The target is the FeS assembly protein IscX from Pseudomonadota.

Target sequence: MRWNNIQEIAEALEEGHCDQELENIRLKKIHSWVIQLLDFEDDPGKFNERILEAIQDEWKKIRGIDE

Starting minibinder sequence: HRRIKLLKRQERAGEFREERVFRVAERLAARALRRMGAGSSEAQRAVRMIMQIARITYLLTRLQIPRIRRLIREAERQQ

Here is the predicted structure of the unmutated complex.
Amino acid sequence: MRWNNIQEIAEALEEGHCDQELENIRLKKIHSWVIQLLDFEDDPGKFNERILEAIQDEWKKIRGIDE
Amino acid sequence: HRRIKLLKRQERAGEFREERVFRVAERLAARALRRMGAGSSEAQRAVRMIMQIARITYLLTRLQIPRIRRLIREAERQQ
């Protein structure tokens, strides 16, 4: 799984962190959790802020269906 | 309302785990084979462990999802 798998990354984050409130989550925290995913196989430094924001937005979309 | 929201988050997380557990395991097994060599006994042991953990996780998840759904239905009846 690589940085450009935005939807799959967001699903994995919801799988592992469904108890996390997303209102004030920091992008640095998202980065840390993504690089710790067991099947993540991309360069941990090969990202930009836009990718982390896309992951955050997708994760909020997944979570927002229940809110 | 908040209890139902948390239960629905747990249901969704379980559904993702059920959908993804073997895909994750296949990626981990493929990585182990690449790193250790497909013919090595170390690689074969790693693959067996990865797949056994995946099977156990899948079975536990399959048991948990109906229980969570039942709890949601009970909570909705009390509204």

Every structure here is a model, and every gain, loss or tie in binding is computed rather than measured.

## Trial 1: R12M/R31Y

In the binder's first helix, R12 forms a salt bridge with target D66 and hydrogen-bonds to the I62 backbone. R31 pairs with target E41 and hydrogen-bonds to the L38 backbone. Does R12M/R31Y improve binding over the reference, the best design so far and for now the starting one?

Prediction: No, binding declines sharply. The model cannot place the variant reliably. Both edits remove a positive charge facing an acidic residue, a plausible cause, but their effects cannot be separated.

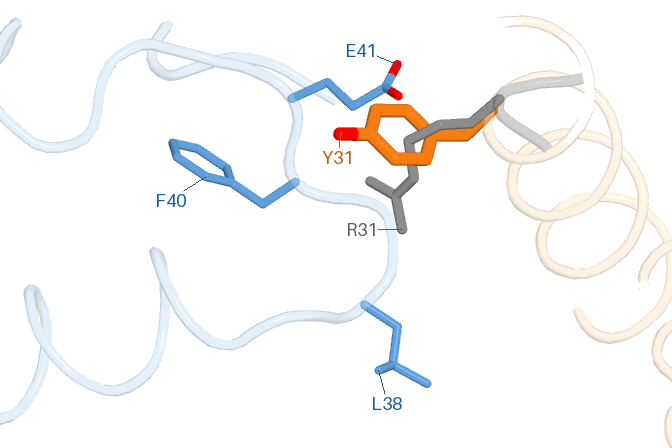
R31Y overlaid on the reference pose near target L38, F40 and E41, with the old side chain gray, the new one orange and target residues blue. The close-ups each come from a single predicted structure, whose polar contacts are dashed; the description keeps to bonds found in a majority of the models.

## Trial 2: K5E/R12M

Binder K5, early in the first helix, rests against target E67, while R12 engages D66 and I62. Is K5E/R12M an improvement or a regression?

Prediction: A large regression, with no dependable binding pose. E5 may repel E67, and M12 cannot form a salt bridge. R12M is common to this trial and the previous one, but neither isolates it.

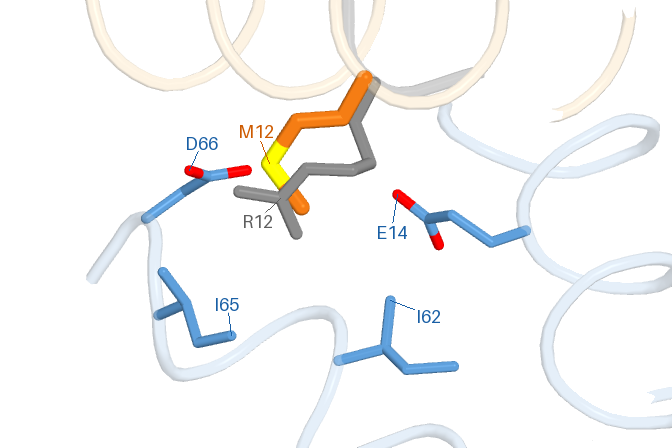
R12M overlaid on the reference pose near target E14, I62, I65 and D66.

## Trial 3: R17H

Binder R17 lies against target E15, pairing with its carboxylate and hydrogen-bonding to its backbone. Does R17H impair binding?

Prediction: Yes, severely, and the complex becomes uncertain. Histidine is shorter and mostly neutral, so it probably cannot hold both the side chain and the backbone of E15.

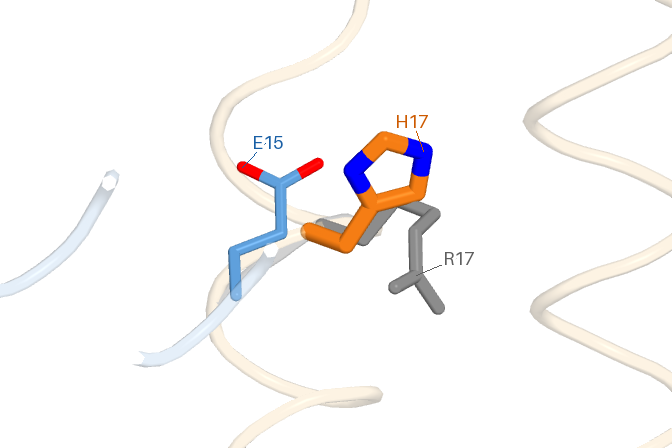
R17H overlaid on the reference pose beside target E15.

## Trial 4: R20N

One helical turn further on, binder R20 touches target A12 and forms salt bridges with E8, E15 and D39. How does R20N alter recognition of the target?

Prediction: Recognition worsens greatly, and no convincing arrangement emerges. Short, uncharged asparagine likely leaves this acidic cluster without its central counter-charge.

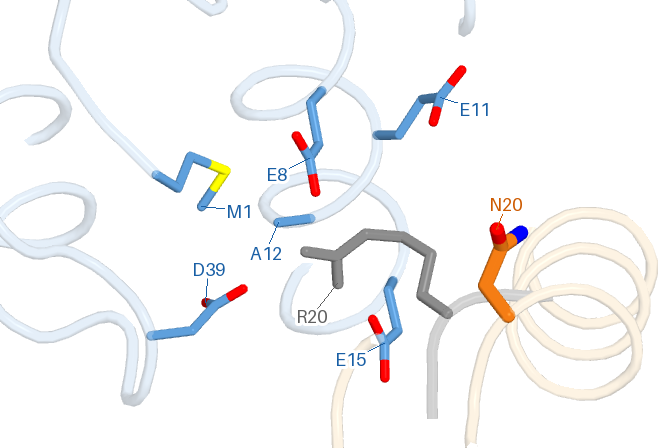
R20N overlaid on the reference pose near target E8, A12, E15 and D39.

## Trial 5: L33R

Binder L33, late in the first helix, makes no lasting contact with the target. Would you expect L33R to loosen the binder's hold?

Prediction: No, the hold is about the same. R33 also stays clear of the target, and binder R31 loses its salt bridge to E41. Extra positive charge seems to offer little without a partner. The starting design remains the reference.

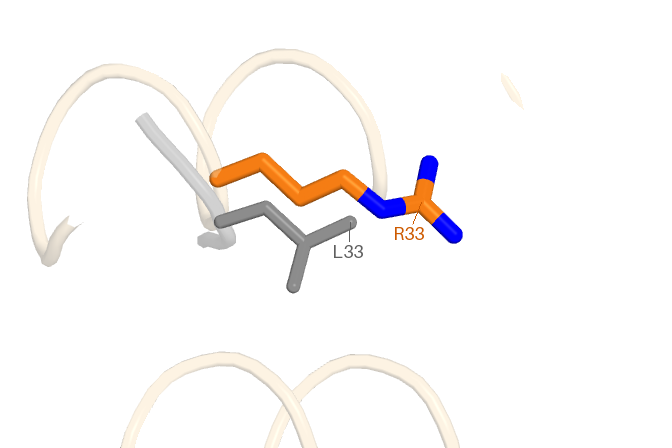
L33R, with no target residue near enough to show.

## Trial 6: H1S

H1, in the loop at the binder's N-terminus, has no stable contact with the target. Does the H1S version bind better than the reference?

Prediction: Yes, binding improves, and H1S is carried forward. S1 does not engage the target either, while binder K5 loses touch with E67 and R31 loses its salt bridge to E41. These contacts do not explain the gain.

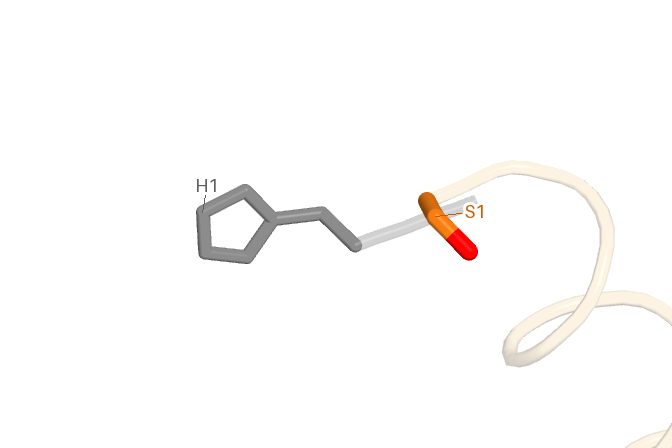
H1S, with no target residue close enough to draw.

## Trial 7: F16I/T57I

Binder F16 sits against target E11, E14 and I62. T57, in the binder's second helix, has no regular target partner. Is F16I/T57I a step forward or back?

Prediction: A step forward, and both edits join H1S in the reference. I16 keeps E11 and E14 but trades I62 for E15, while I57 stays out of the interface. The smaller, branched side chain may fit the glutamates' carbon stems better, though either edit could be responsible.

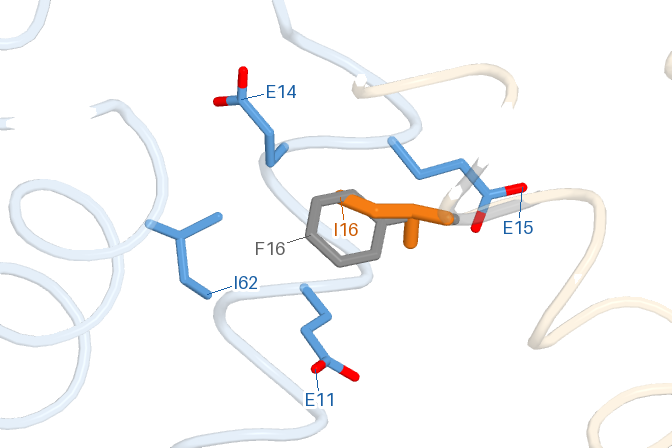
F16I among target E11, E14, E15 and I62.

## Trial 8: R17N

In the updated reference, binder R17 still grips both the side chain and the backbone of target E15. Does R17N impair binding?

Prediction: Yes, heavily, leaving no trustworthy pose. Asparagine can donate hydrogen bonds but lacks arginine's reach and charge, which suggests that polarity alone is insufficient here.

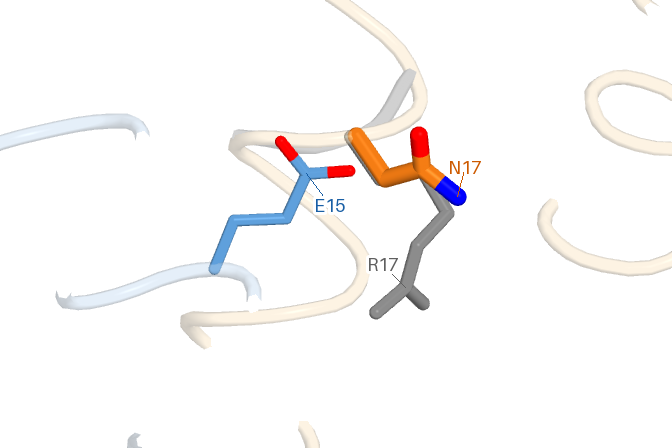
R17N overlaid on the reference pose next to target E15.

## Trial 9: R27N

Binder R27, in the first helix, lies against target D39 and forms salt bridges with it and E8. What does R27N do to recognition?

Prediction: Recognition becomes much worse, and the binder's placement is uncertain. A short, neutral amide probably cannot link the helix bearing E8 to the loop bearing D39.

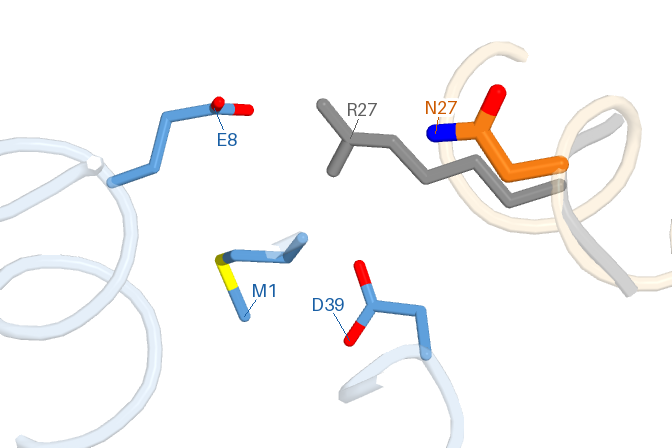
R27N overlaid on the reference pose near target M1, E8 and D39.

## Trial 10: R17F

Binder R17 packs along target E15 as well as making polar bonds to it. Would you expect R17F to loosen the hold?

Prediction: Yes, it loosens drastically, with no reliable complex. Phenylalanine offers packing surface but no salt bridge or side-chain hydrogen bond, so bulk appears to be no substitute.

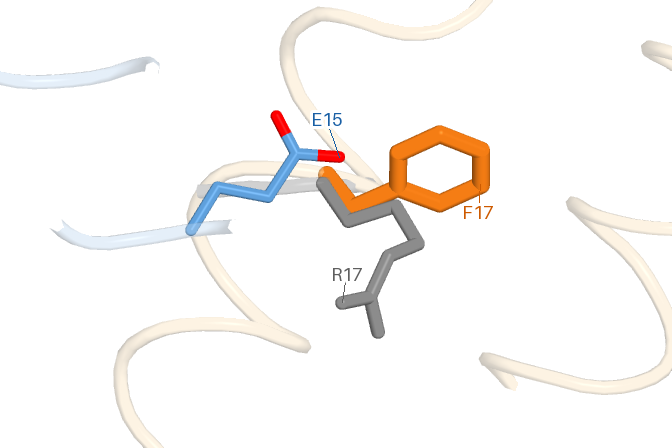
R17F overlaid on the reference pose alongside target E15.

## Trial 11: R27Y

Binder R27 spans the carboxylates of target E8 and D39. Compared with the reference, does R27Y improve binding?

Prediction: No, binding falls steeply, and the model finds no secure placement. Tyrosine is large and can donate a hydrogen bond, yet fares poorly, as asparagine does. The missing positive charge is the likely common cause.

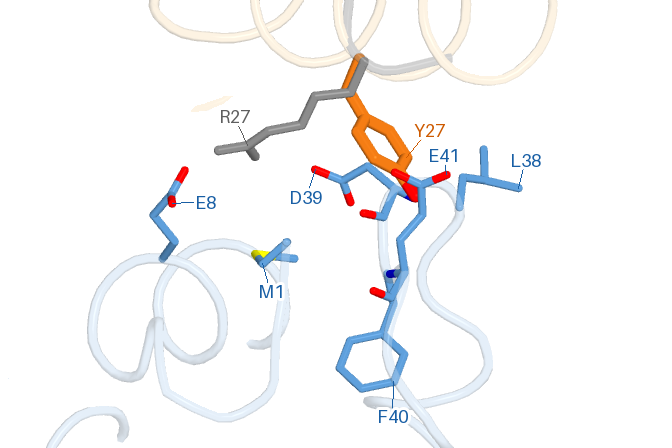
R27Y overlaid on the reference pose near target E8, L38, D39 and E41.

## Trial 12: R9F/R17V

Binder R9, in the first helix, pairs with target E21 and touches C18 and R63, close to the latter's like charge. R17 holds target E15. Is R9F/R17V an improvement or a regression?

Prediction: A major regression, without a credible pose. F9 would remove repulsion from R63 but forfeit the E21 salt bridge. Given the other edits at position 17, R17V alone could explain the drop, so the effect of R9F remains unknown.

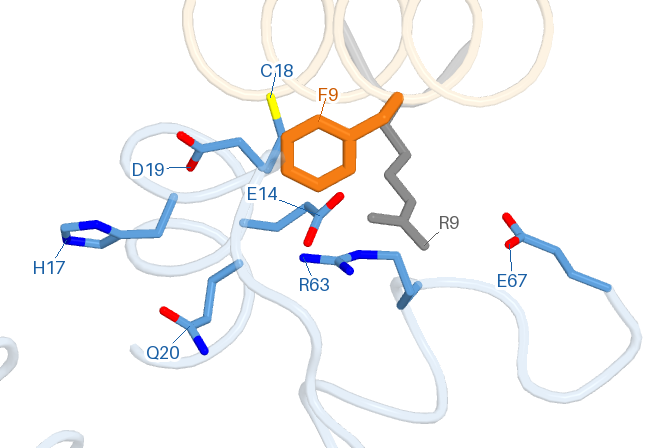
R9F overlaid on the reference pose near target C18, D19, Q20 and R63.

## Trial 13: R34H

Binder R34, toward the end of the first helix, forms a salt bridge with target E41. Does R34H impair binding?

Prediction: No, binding is essentially intact, and the reference stands. H34 makes no persistent target contact. The lost salt bridge lies at the interface's edge, where exposure to water may limit its value.

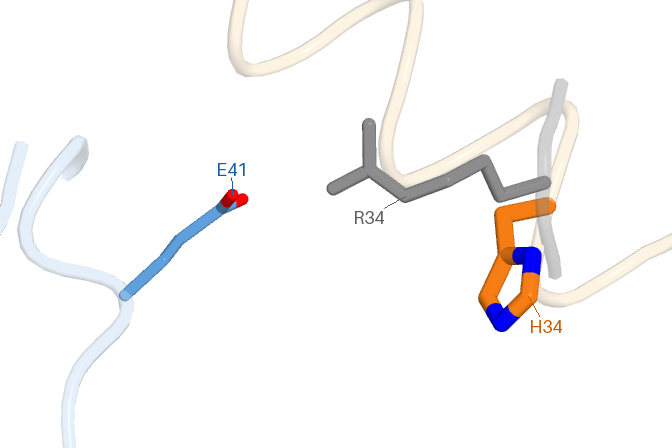
R34H beside target E41.

## Trial 14: R34Q

The reference retains binder R34, paired with target E41. How does R34Q alter recognition?

Prediction: Recognition is about unchanged, and the edit is not kept. Q34 also lets go of the target. Binder R31 still touches E41 in the reference, which may make R34 dispensable.

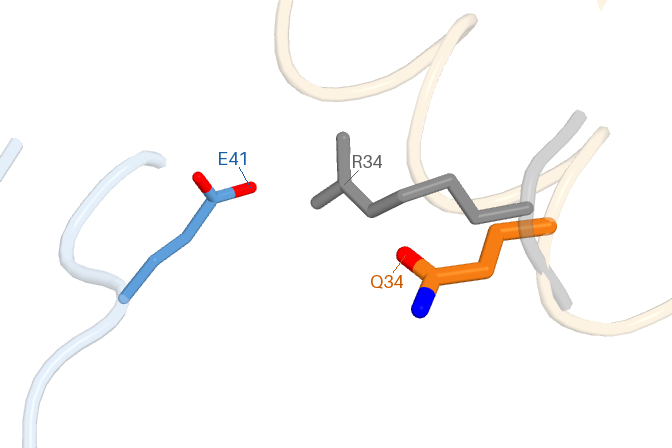
R34Q near target E41.

## Trial 15: Q10M/V21I

In the binder's first helix, Q10 only grazes target C18, and V21 has no consistent target contact. Would you expect Q10M/V21I to loosen the hold?

Prediction: No, the hold is much the same, and neither edit is adopted. M10 just brushes C18, and I21 stays clear, so the added hydrophobic surface probably goes unused. Binder R12 gains a hydrogen bond to the I62 backbone, while R17 loses its own to the E15 backbone.

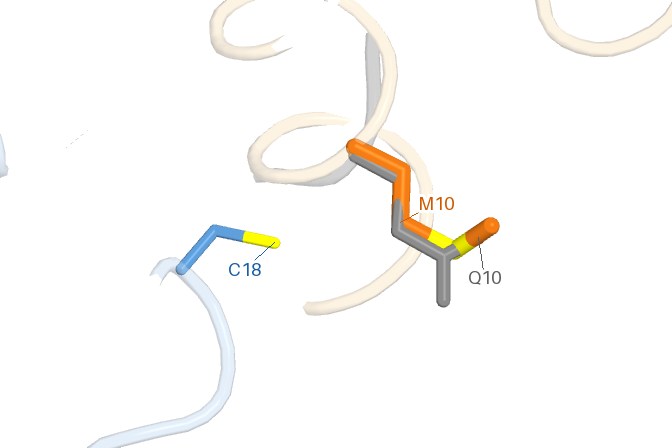
Q10M next to target C18.

## Trial 16: A32V

Binder A32, in the first helix, makes no sustained contact with the target. Does A32V improve binding over the reference?

Prediction: No, binding is on a par, and the reference stays. V32 remains outside the interface, which probably explains the tolerance. Binder R12 again gains its hydrogen bond to the I62 backbone, without evident benefit.

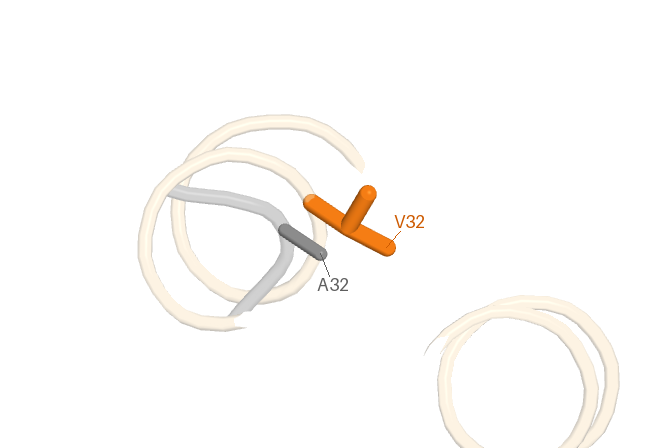
A32V, with no target residue within drawing range.

## What the target wants

The best design overall is H1S/F16I/T57I, from trial 7. It is predicted to bind better than the starting design, through a confidently modelled interface.

Final sequence: SRRIKLLKRQERAGEIREERVFRVAERLAARALRRMGAGSSEAQRAVRMIMQIARIIYLLTRLQIPRIRRLIREAERQQ

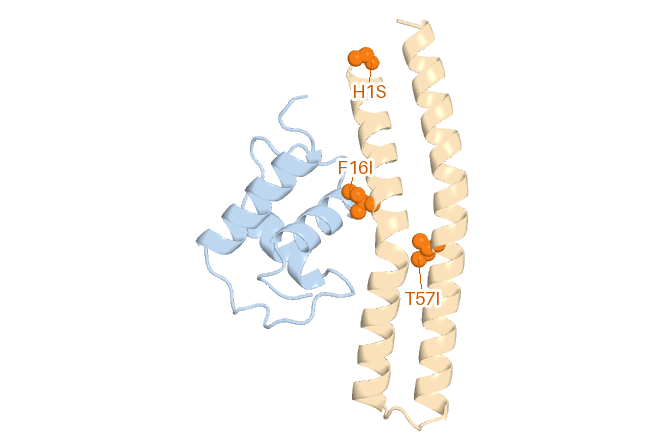
The whole final complex, with the target pale blue, the binder pale orange and side chains that differ from the start as orange spheres.

The predictions favor a helix that lays long, positive side chains along the target's acidic face. The clearest needs are binder R17 against target E15, R20 between E15 and D39, and R27 between E8 and D39. Every uncharged replacement tried at these positions sharply lowers predicted binding.

Binder R9 and R31 pair with target E21 and E41. They and R12 change only within double edits, all unfavorable, so keeping them is prudent although their individual worth is unresolved. Binder R23 also pairs with target E8 but is untested.

Nonpolar side chains fill in between: binder A13 against target E15 and C18, I16 against E11, E14 and E15, V24 against D39, and L28 against L38. Of these, only position 16 is varied, with isoleucine favored in combination with T57I. Serine is preferred to histidine at binder position 1, for reasons the contacts leave open.

Binder positions 10, 21, 32, 33 and 34 tolerate the edits tried, without predicted gain. Above all, the predictions favor keeping the central arginines and avoiding short polar or aromatic substitutes for them.